A nanobody against a PTS sugar transporter subunit IIB

A tyrosine on a strand, next to a helical stretch rich in serine and threonine, marks this site on the PTS sugar transporter subunit IIB from Bacillota. Every structure here is a model, and every effect on binding is predicted from those models, not measured.

The target: MKKIVLLCNQGLSTSVLVKNMREVVERNNLDYLVNAYSVDSAPTTAVDADVILLGPQIRYKQKEIQDLFPEKPVGIIDMAVYGMFDGKKVVIQARELMGV

The starting nanobody: QVQLQESGGGLVQAGGSLRLSCAASGYTTFDFTDGWYRQAPGKEREFVAAIRRGKPPKYADSVKGRFTISRDNAKNTVYLQMNSLKPEDTAVYYCAAIDSRRYPNLYWGQGTQVTVSS

Predicted starting complex, target first:
């Protein structure tokens, strides 16, 4: 079981993206858990993450999150990918960051 | 369902100490990551401390060296020991918890007021 955590500042857009990612995970029989949280909760909600993905609007938080979790891969979702709710591209990004 | 109840808040003079408790109750035992957050009037809620079994605790820079988070697994209770309190520590303190094994909801307590007088 690999845990993919998305961090955002807010919004319905992230809920749609997470739903699309979960559909990709289910369709491909991947053993992944996908959840999204407000970035302010990251010290609690991202502790067990295997990969952390930041929404494009909180790109400026990348160093802070990486410093909290030096051992974890941290990436930023491309604005076009996020805006299109492209769950497949985000799952691919997560896999690349995890080295699988 | 998981329910979190904070206690131990109150009024204290600057330089003093308080110990907050967060008792968890619910239907089944979970592996939790636990955290403390605070919200001062007119400000956004901010992170204070977090604890996860098998990992070192994490702290906000503003409280490092003064606050200590700990957990009593037998009592399913998380503590926040707050020493060398300052007026800027005045806030409502909330505990938070998440079950790391499922599509976890982040659970919040109702909060406890801490007031530090100068």
């Amino acid at each position: 079981m690999k845990k993919i955590v998305l961090l955002c500042n807010q919004g319905l857009s992230t809920s749609v993206l997470v739903k699309n990612m979960r559909e990709v995970v289910e369709r491909n029989n991947l053993d992944y858990l996908v959840n999204a949280y407000s970035v302010d909760s990251a010290p609690t909600t991202a502790v067990d993450a295997d990969v952390i993905l930041l929404g494009p609007q909180i790109r400026y938080k990348q160093k802070e999150i990486q410093d909290l979790f030096p051992e974890k891969p941290v990436g930023i979702i491309d604005m076009a990918v996020y805006g299109m709710f492209d769950g497949k591209k985000v799952v691919i990004q997560a896999r690349e960051l995890m080295g699988v | 369902q998981v329910q979190l109840q904070e206690s131990g808040g109150g009024l204290v003079q600057a330089g003093g100490s308080l110990r907050l408790s967060c008792a968890a109750s619910g239907y089944t035992t979970f592996d939790f990551t636990d955290g403390w957050y605070r919200q001062a009037p007119g400000k956004e809620r901010e992170f204070v401390a977090a604890i996860r079994r098998g990992k070192p605790p994490k702290y906000a820079d503003s409280v490092k060296g003064r606050f200590t988070i700990s957990r009593d697994n037998a009592k399913n209770t998380v503590y926040l020991q707050m020493n060398s309190l300052k007026p800027e520590d005045t806030a409502v303190y909330y505990c938070a918890a998440i079950d790391s094994r499922r599509y976890p909801n982040l659970y919040w307590g109702q909060g406890t007021q801490v007031t530090v007088s100068s």

Numbering runs sequentially along each chain, not by an antibody scheme, and both chains have a Tyr37. Each round tests a binder mutation against the baseline, the best design so far.

Is G35Y favourable or unfavourable for binding? It is predicted to be strongly unfavourable. The binder's Gly35, in CDR1, only grazes the target's Thr44, and with tyrosine there the complex cannot be modelled with confidence. Glycine has no side chain, so the likely trouble is a ring placed where there is little room.

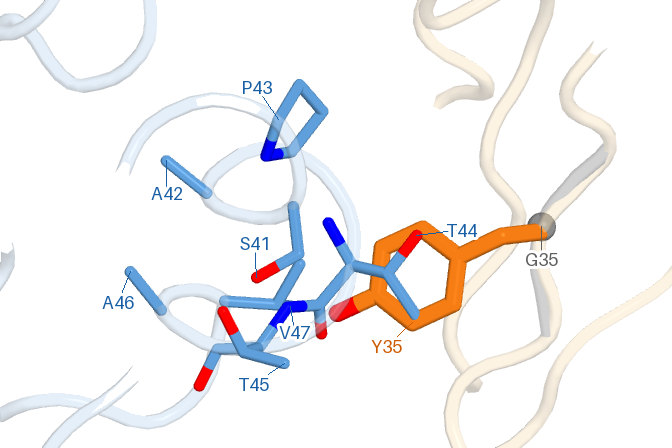
G35Y laid onto the earlier pose near the target's Pro43, Thr44 and Thr45, with the old side chain gray, the new one orange and target residues blue. The close-ups each come from a single predicted structure, whose polar contacts are dashed; only those that persist from model to model count as bonds in the text.

Where does K55I stand relative to the baseline? It is level in predicted binding, and is not adopted. Lys55 in CDR2 lies against the target's Val47 and hydrogen-bonds to its backbone, but also sits near the like charge of the target's Lys72. Isoleucine merely brushes Val47. Relief from repulsion may offset the lost contact.

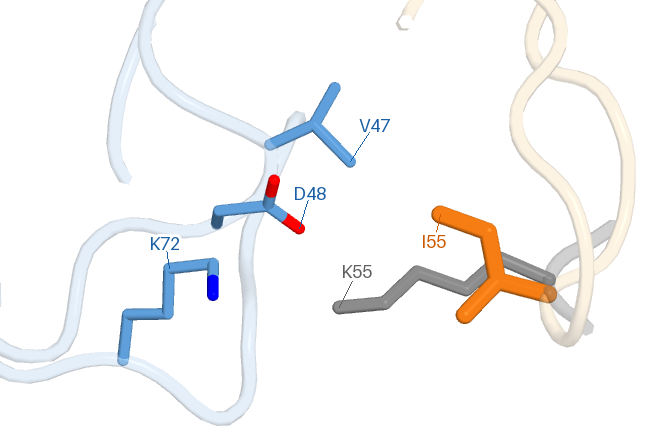
K55I with the target's Val47, Asp48 and Lys72.

Is binding better after K58L, or not? It is predicted to be far worse. Lys58 in CDR2 hydrogen-bonds to the backbone of the target's Leu68 and rests on Phe69, whereas the leucine variant finds no reliable placement. Leucine's side chain is shorter and cannot donate a hydrogen bond, which suggests that greasy contact alone is not enough here.

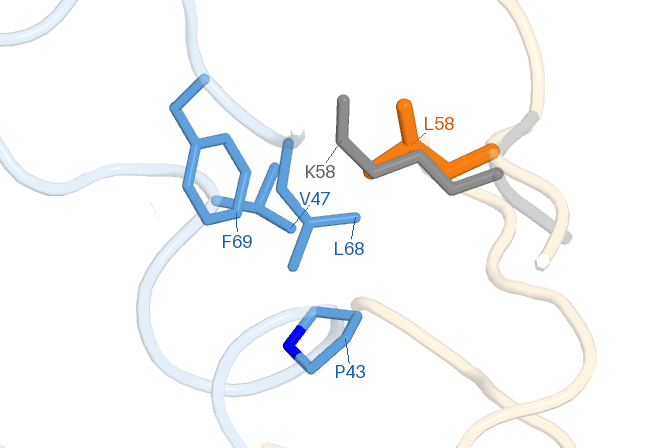
K58L with the target's Val47, Leu68 and Phe69.

Would passing over P104G mean missing a better binder? Yes, it is predicted to bind better, and it becomes the baseline. Proline and glycine at this CDR3 position both make a backbone hydrogen bond to the target's Tyr37, so the contacts do not explain the gain. Glycine may let the loop settle more easily against the strand.

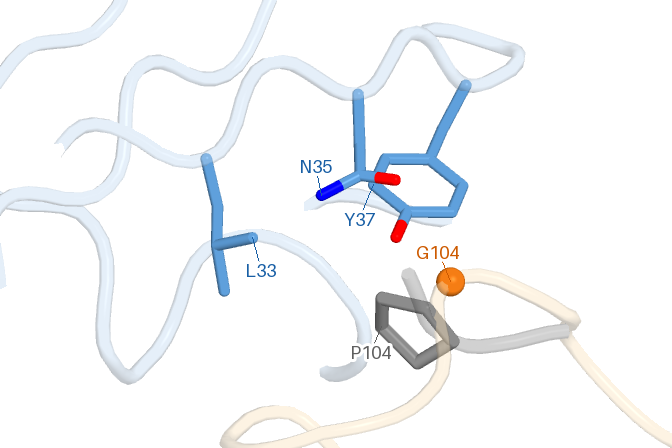
P104G with the target's Leu33, Asn35 and Tyr37.

Is there any binding penalty from G104R? Yes, the predicted penalty is large. The new Gly104 meets the target's Tyr37 through its backbone, but with arginine no dependable complex emerges. A long, charged side chain may not fit where the main chain comes so close to the target.

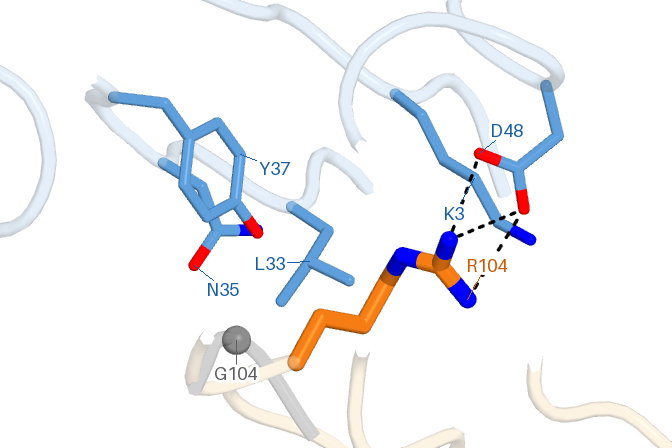
G104R with the target's Lys3, Asn35, Tyr37 and Asp48.

Does R101K impair binding? No, predicted binding is about the same, and the baseline stays. Arg101 in CDR3 just reaches the target's Lys3, and lysine lightly touches Lys3 and Leu33. Nearby, the binder's Tyr103 gains contact with the target's Lys3 and Tyr37 and a hydrogen bond to the Thr45 backbone, with no net benefit. The swap keeps the positive charge at a marginal contact, which may be why it matters so little.

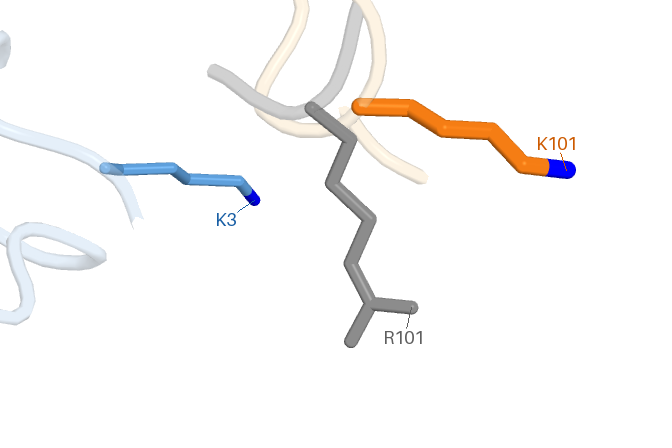
R101K with the target's Lys3.

Is L106M favourable or unfavourable? The prediction is unfavourable. Leu106 in CDR3 sits against the target's Thr45. Methionine reaches Thr44 as well, and the binder's Tyr103 picks up contact with the target's Asn35. These additions do not account for the decline, though flexible methionine may fill the space less snugly than leucine.

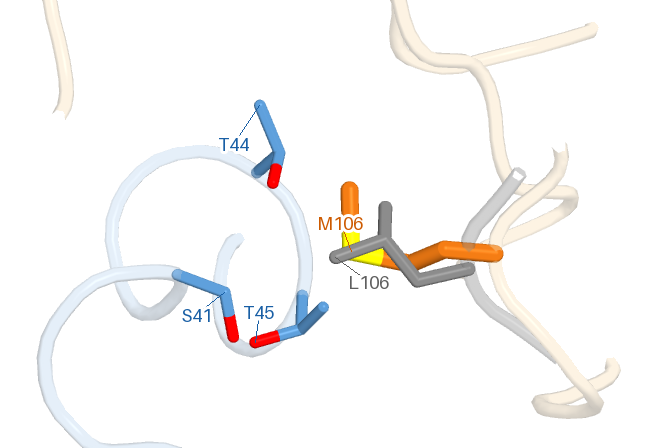
L106M with the target's Ser41, Thr44 and Thr45.

Where does R52W stand against the baseline? It falls behind in predicted binding. Arg52 in CDR2 leans on the target's Val47 and forms a salt bridge with Asp48. Tryptophan keeps the Val47 contact but cannot pair charges, and the binder's Lys55 stops leaning on Val47. The likely cost is a polar link given up with nothing in its place.

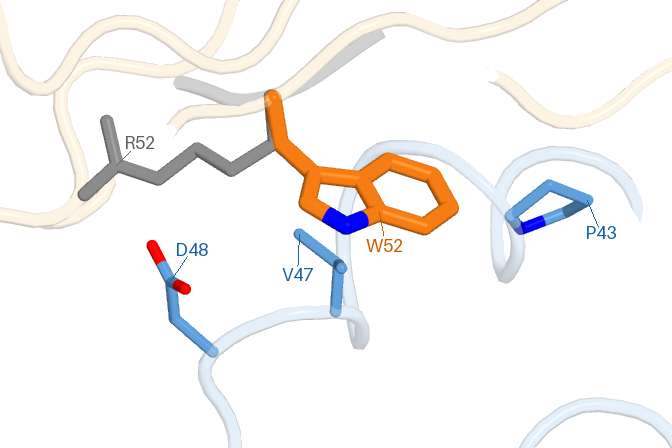
R52W with the target's Pro43, Val47 and Asp48.

Does binding improve after G104Y? No, it is expected to be much worse. Glycine's backbone bond to the target's Tyr37 gives way to a complex too uncertain to read. Tyrosine is uncharged yet fares as poorly as arginine, pointing to bulk or backbone freedom more than charge.

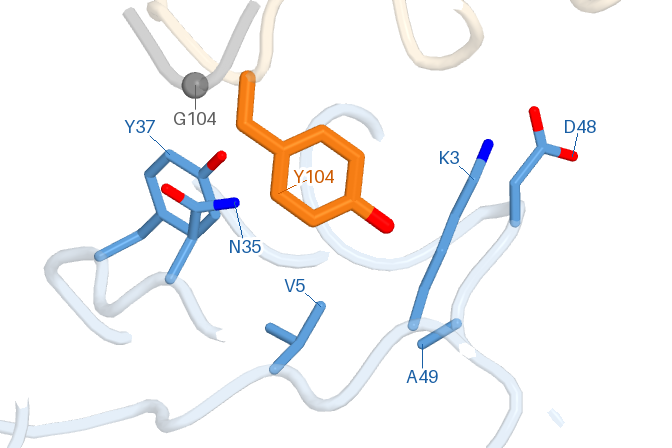
G104Y with the target's Lys3, Val5, Asn35 and Tyr37.

Would dropping L106I mean missing a better binder? No, predicted binding declines. Leucine and isoleucine both contact the target's Thr45, so the contacts offer no explanation. The two are equal in size, but isoleucine branches closer to the backbone, and that shape may suit the spot less well.

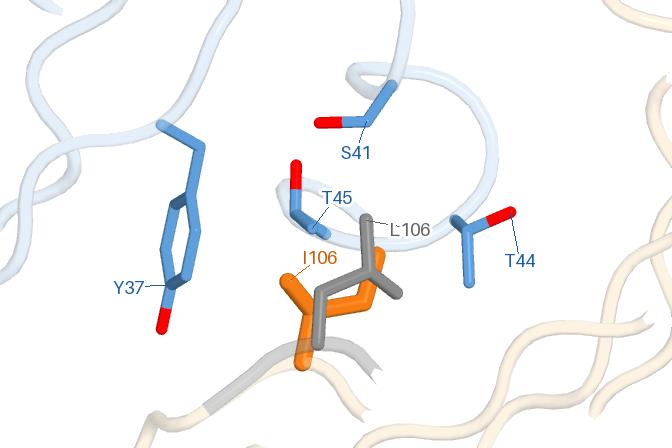
L106I with the target's Tyr37, Thr44 and Thr45.

Does I98N carry any binding penalty? None; it brings a predicted gain and joins P104G in the baseline. Ile98 in CDR3 presses against the target's Tyr37, Thr44 and Thr45. Asparagine lets go of Thr44, keeps Thr45 and hydrogen-bonds to Tyr37. All these target side chains carry hydroxyls, so a small amide plausibly suits them better than plain hydrocarbon.

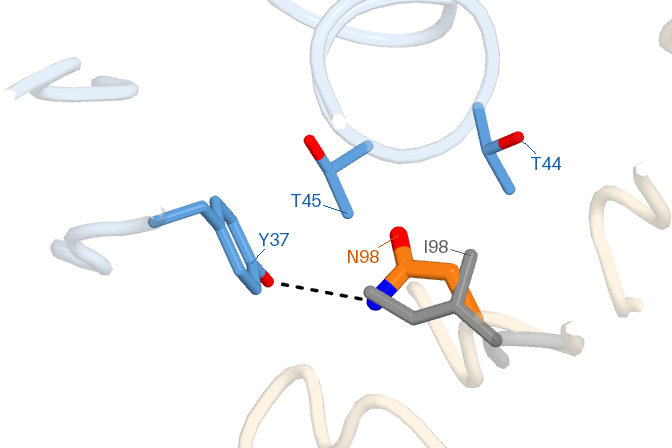
I98N with the target's Tyr37, Thr44 and Thr45.

Does G104W impair binding? Yes, severely, by prediction. Tryptophan keeps glycine's backbone bond to the target's Tyr37, adds another to Asn35, and spreads over Lys3, Ile4, Val5, Leu33 and Asn35. Those contacts look like a gain and do not explain the result. Making room for the ring may strain the loop.

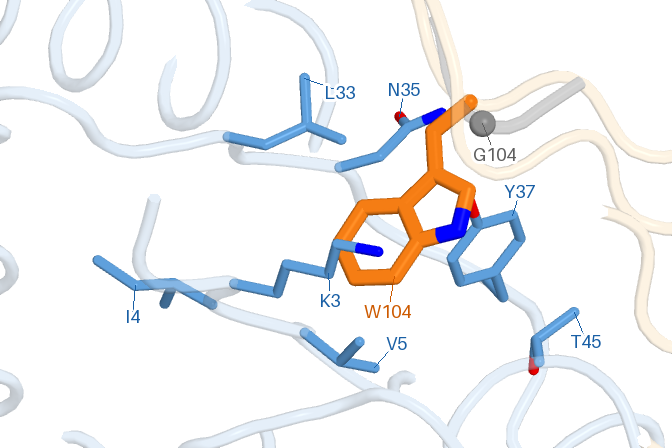
G104W with the target's Lys3, Ile4, Val5, Leu33, Asn35 and Tyr37.

Is L106F favourable or unfavourable for binding? It is computed to be unfavourable. Leu106 now touches the target's Tyr37 and Thr45, and phenylalanine extends to Ser41 and Thr44 too. Meanwhile the binder's framework Arg45 loses its salt bridge with the target's Asp40. The ring may shift the interface, and with methionine and isoleucine also behind, leucine's particular shape seems to matter.

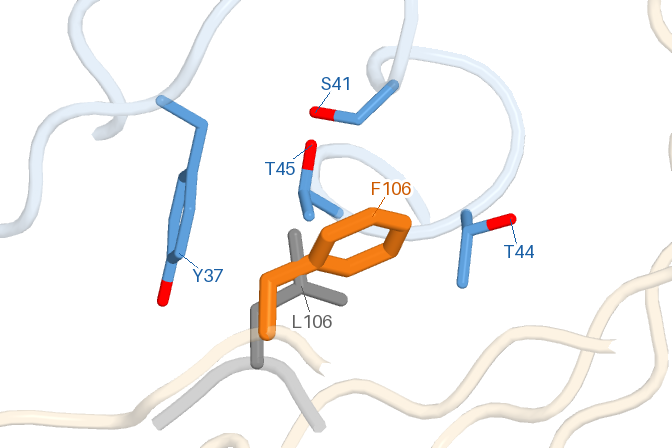
L106F with the target's Tyr37, Ser41, Thr44 and Thr45.

How does R102Y compare with the baseline? The two are level in predicted binding, so Arg102 stays. Arginine and tyrosine at this CDR3 position each only skim the target's Leu33. A side chain so loosely engaged can apparently trade a charge for a ring with little effect.

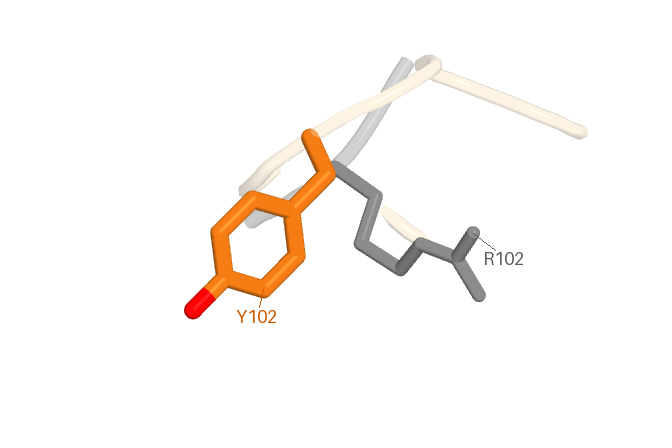
R102Y, with no target residue close enough to be drawn.

Is binding better after G35H, or not? It is predicted to be far worse. Gly35 lies just within reach of the target's Thr44, and histidine leaves the binder without a trustworthy position on the target. This ring is smaller than tyrosine's but fares as poorly, which strengthens the inference that space is tight.

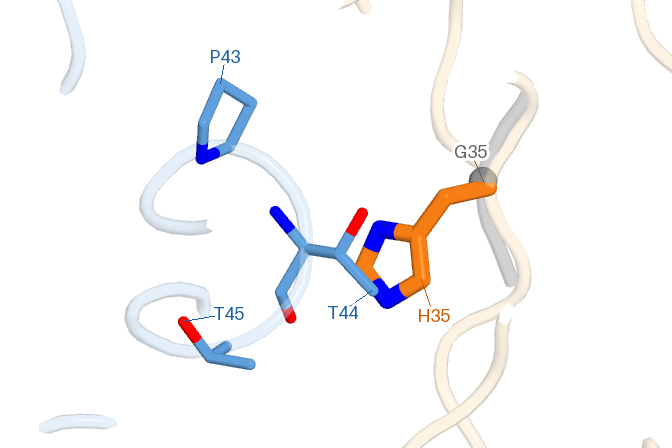
G35H laid onto the earlier pose near the target's Pro43, Thr44 and Thr45.

Would leaving out T33V mean missing a better binder? Yes, predicted binding improves, and the mutation is carried forward with I98N and P104G. Thr33 in CDR1 nestles against the target's Thr44 and Val47, and valine does the same. Valine keeps the shape but replaces a hydroxyl with a methyl. That hydroxyl makes no hydrogen bond to the target, so a nonpolar group probably sits more comfortably beside Val47.

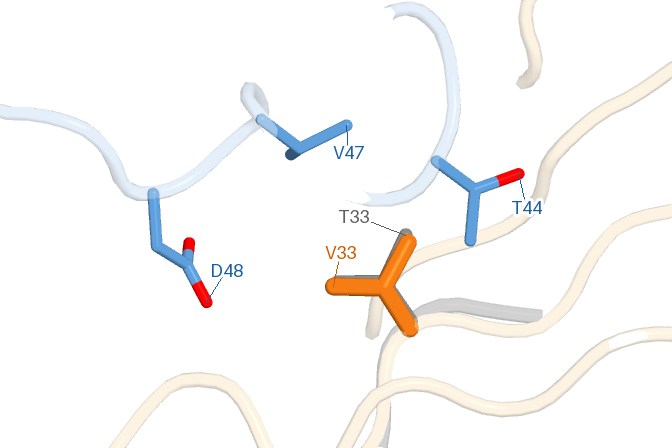
T33V with the target's Thr44, Val47 and Asp48.

Is there a binding penalty from R52Y? None is predicted, and no bonus either, so the baseline holds. Arg52 contacts the target's Val47 and Asp48, with a salt bridge to the latter. Tyrosine keeps Val47 and trades the bridge for a hydrogen bond to the Pro43 backbone. The binder's Lys58 gains contact with the target's Leu68, while Lys55 loses its bond to the Val47 backbone. Unlike tryptophan, tyrosine supplies a replacement polar link, which may be why it breaks even.

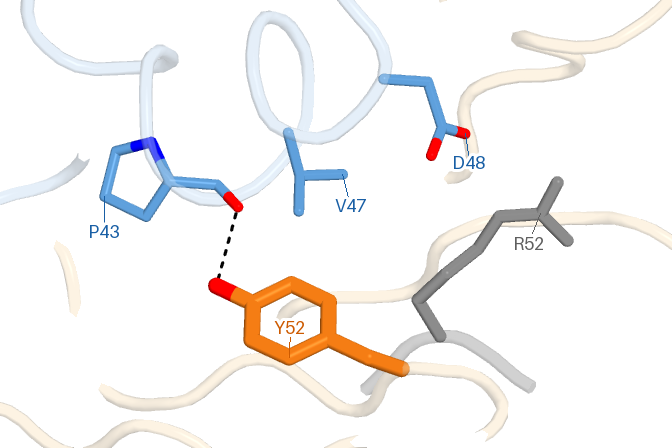
R52Y with the target's Pro43, Val47 and Asp48.

Does N98F impair binding? Yes, the modelled loss is large. Phenylalanine touches the target's Tyr37, Thr44 and Thr45, as isoleucine did, but forfeits asparagine's hydrogen bond to Tyr37. The binder's Tyr103 also loses its backbone bond to the target's Asn35, and Leu106 parts from the target's Tyr37. The ring appears both to lack the needed polarity and to unsettle the rest of CDR3.

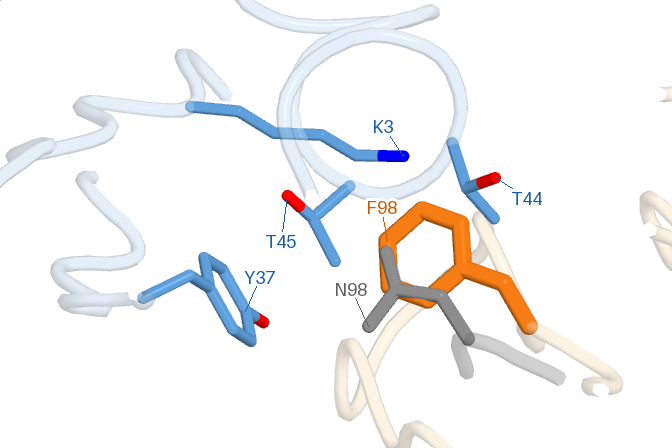
N98F with the target's Lys3, Tyr37, Thr44 and Thr45.

Is G104R favourable or unfavourable now that the baseline includes T33V and I98N? It is again predicted to be strongly unfavourable. The backbone bond moves from the target's Tyr37 to Asn35, and the arginine lies against the target's Arg22, a like charge. The binder's Ser100 also stops resting on the target's Asp48. Repulsion may add to the cost, but the uncharged rings suggest that any bulky side chain displaces or strains this loop.

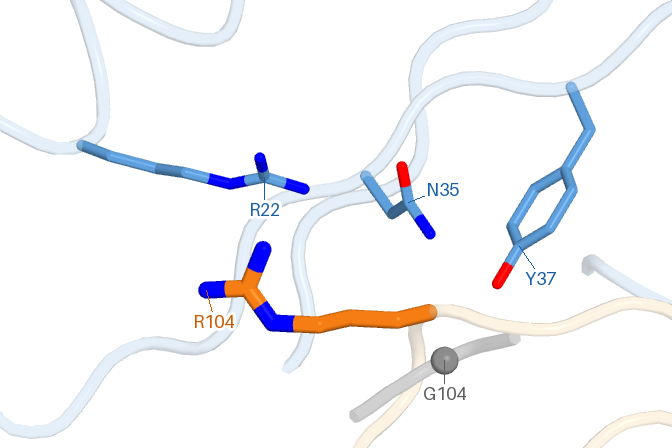
G104R with the target's Arg22, Asn35 and Tyr37.

The best design overall is T33V/I98N/P104G. It is predicted to bind far better than the starting nanobody, and its interface is modelled with confidence.

Its sequence: QVQLQESGGGLVQAGGSLRLSCAASGYTTFDFVDGWYRQAPGKEREFVAAIRRGKPPKYADSVKGRFTISRDNAKNTVYLQMNSLKPEDTAVYYCAANDSRRYGNLYWGQGTQVTVSS

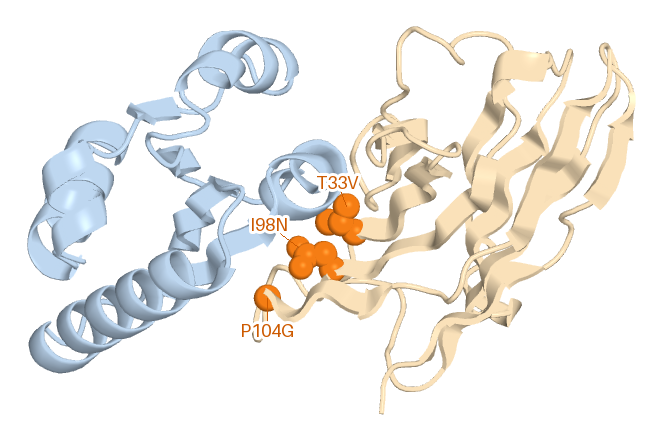
The final complex, with the target pale blue, the binder pale orange and the side chains that differ from the start as orange spheres.

Along the target's strands, the predictions favour a CDR3 that bonds through its backbone, with Ser100 meeting Lys3, Tyr103 meeting Asn35 and Gly104 meeting Tyr37. Glycine is the preferred residue tried at 104. Beside the target's Tyr37 and Thr45, they favour a small hydrogen-bonding asparagine at binder position 98 and leucine at 106.

Over the target's Thr44 and Val47, they favour a compact, nonpolar valine at binder position 33, with glycine left at 35. In CDR2, position 52 does best with a side chain that makes a polar link, either arginine to the target's Asp48 or tyrosine to the Pro43 backbone, and position 58 with lysine reaching the Leu68 backbone. The framework also carries the modelled interface, though it goes untested: the binder's Tyr37 bonds to Ser41 and Thr44, Arg45 pairs with Asp40, and Phe47 covers Pro43. Binder positions 55, 101 and 102 tolerate the swaps tried.

The predictions disfavour rings at binder positions 35, 98 and 106, bulky side chains at 104, tryptophan at 52 and leucine at 58. On this target, they reward a close fit and well-placed hydrogen bonds more than extra contact.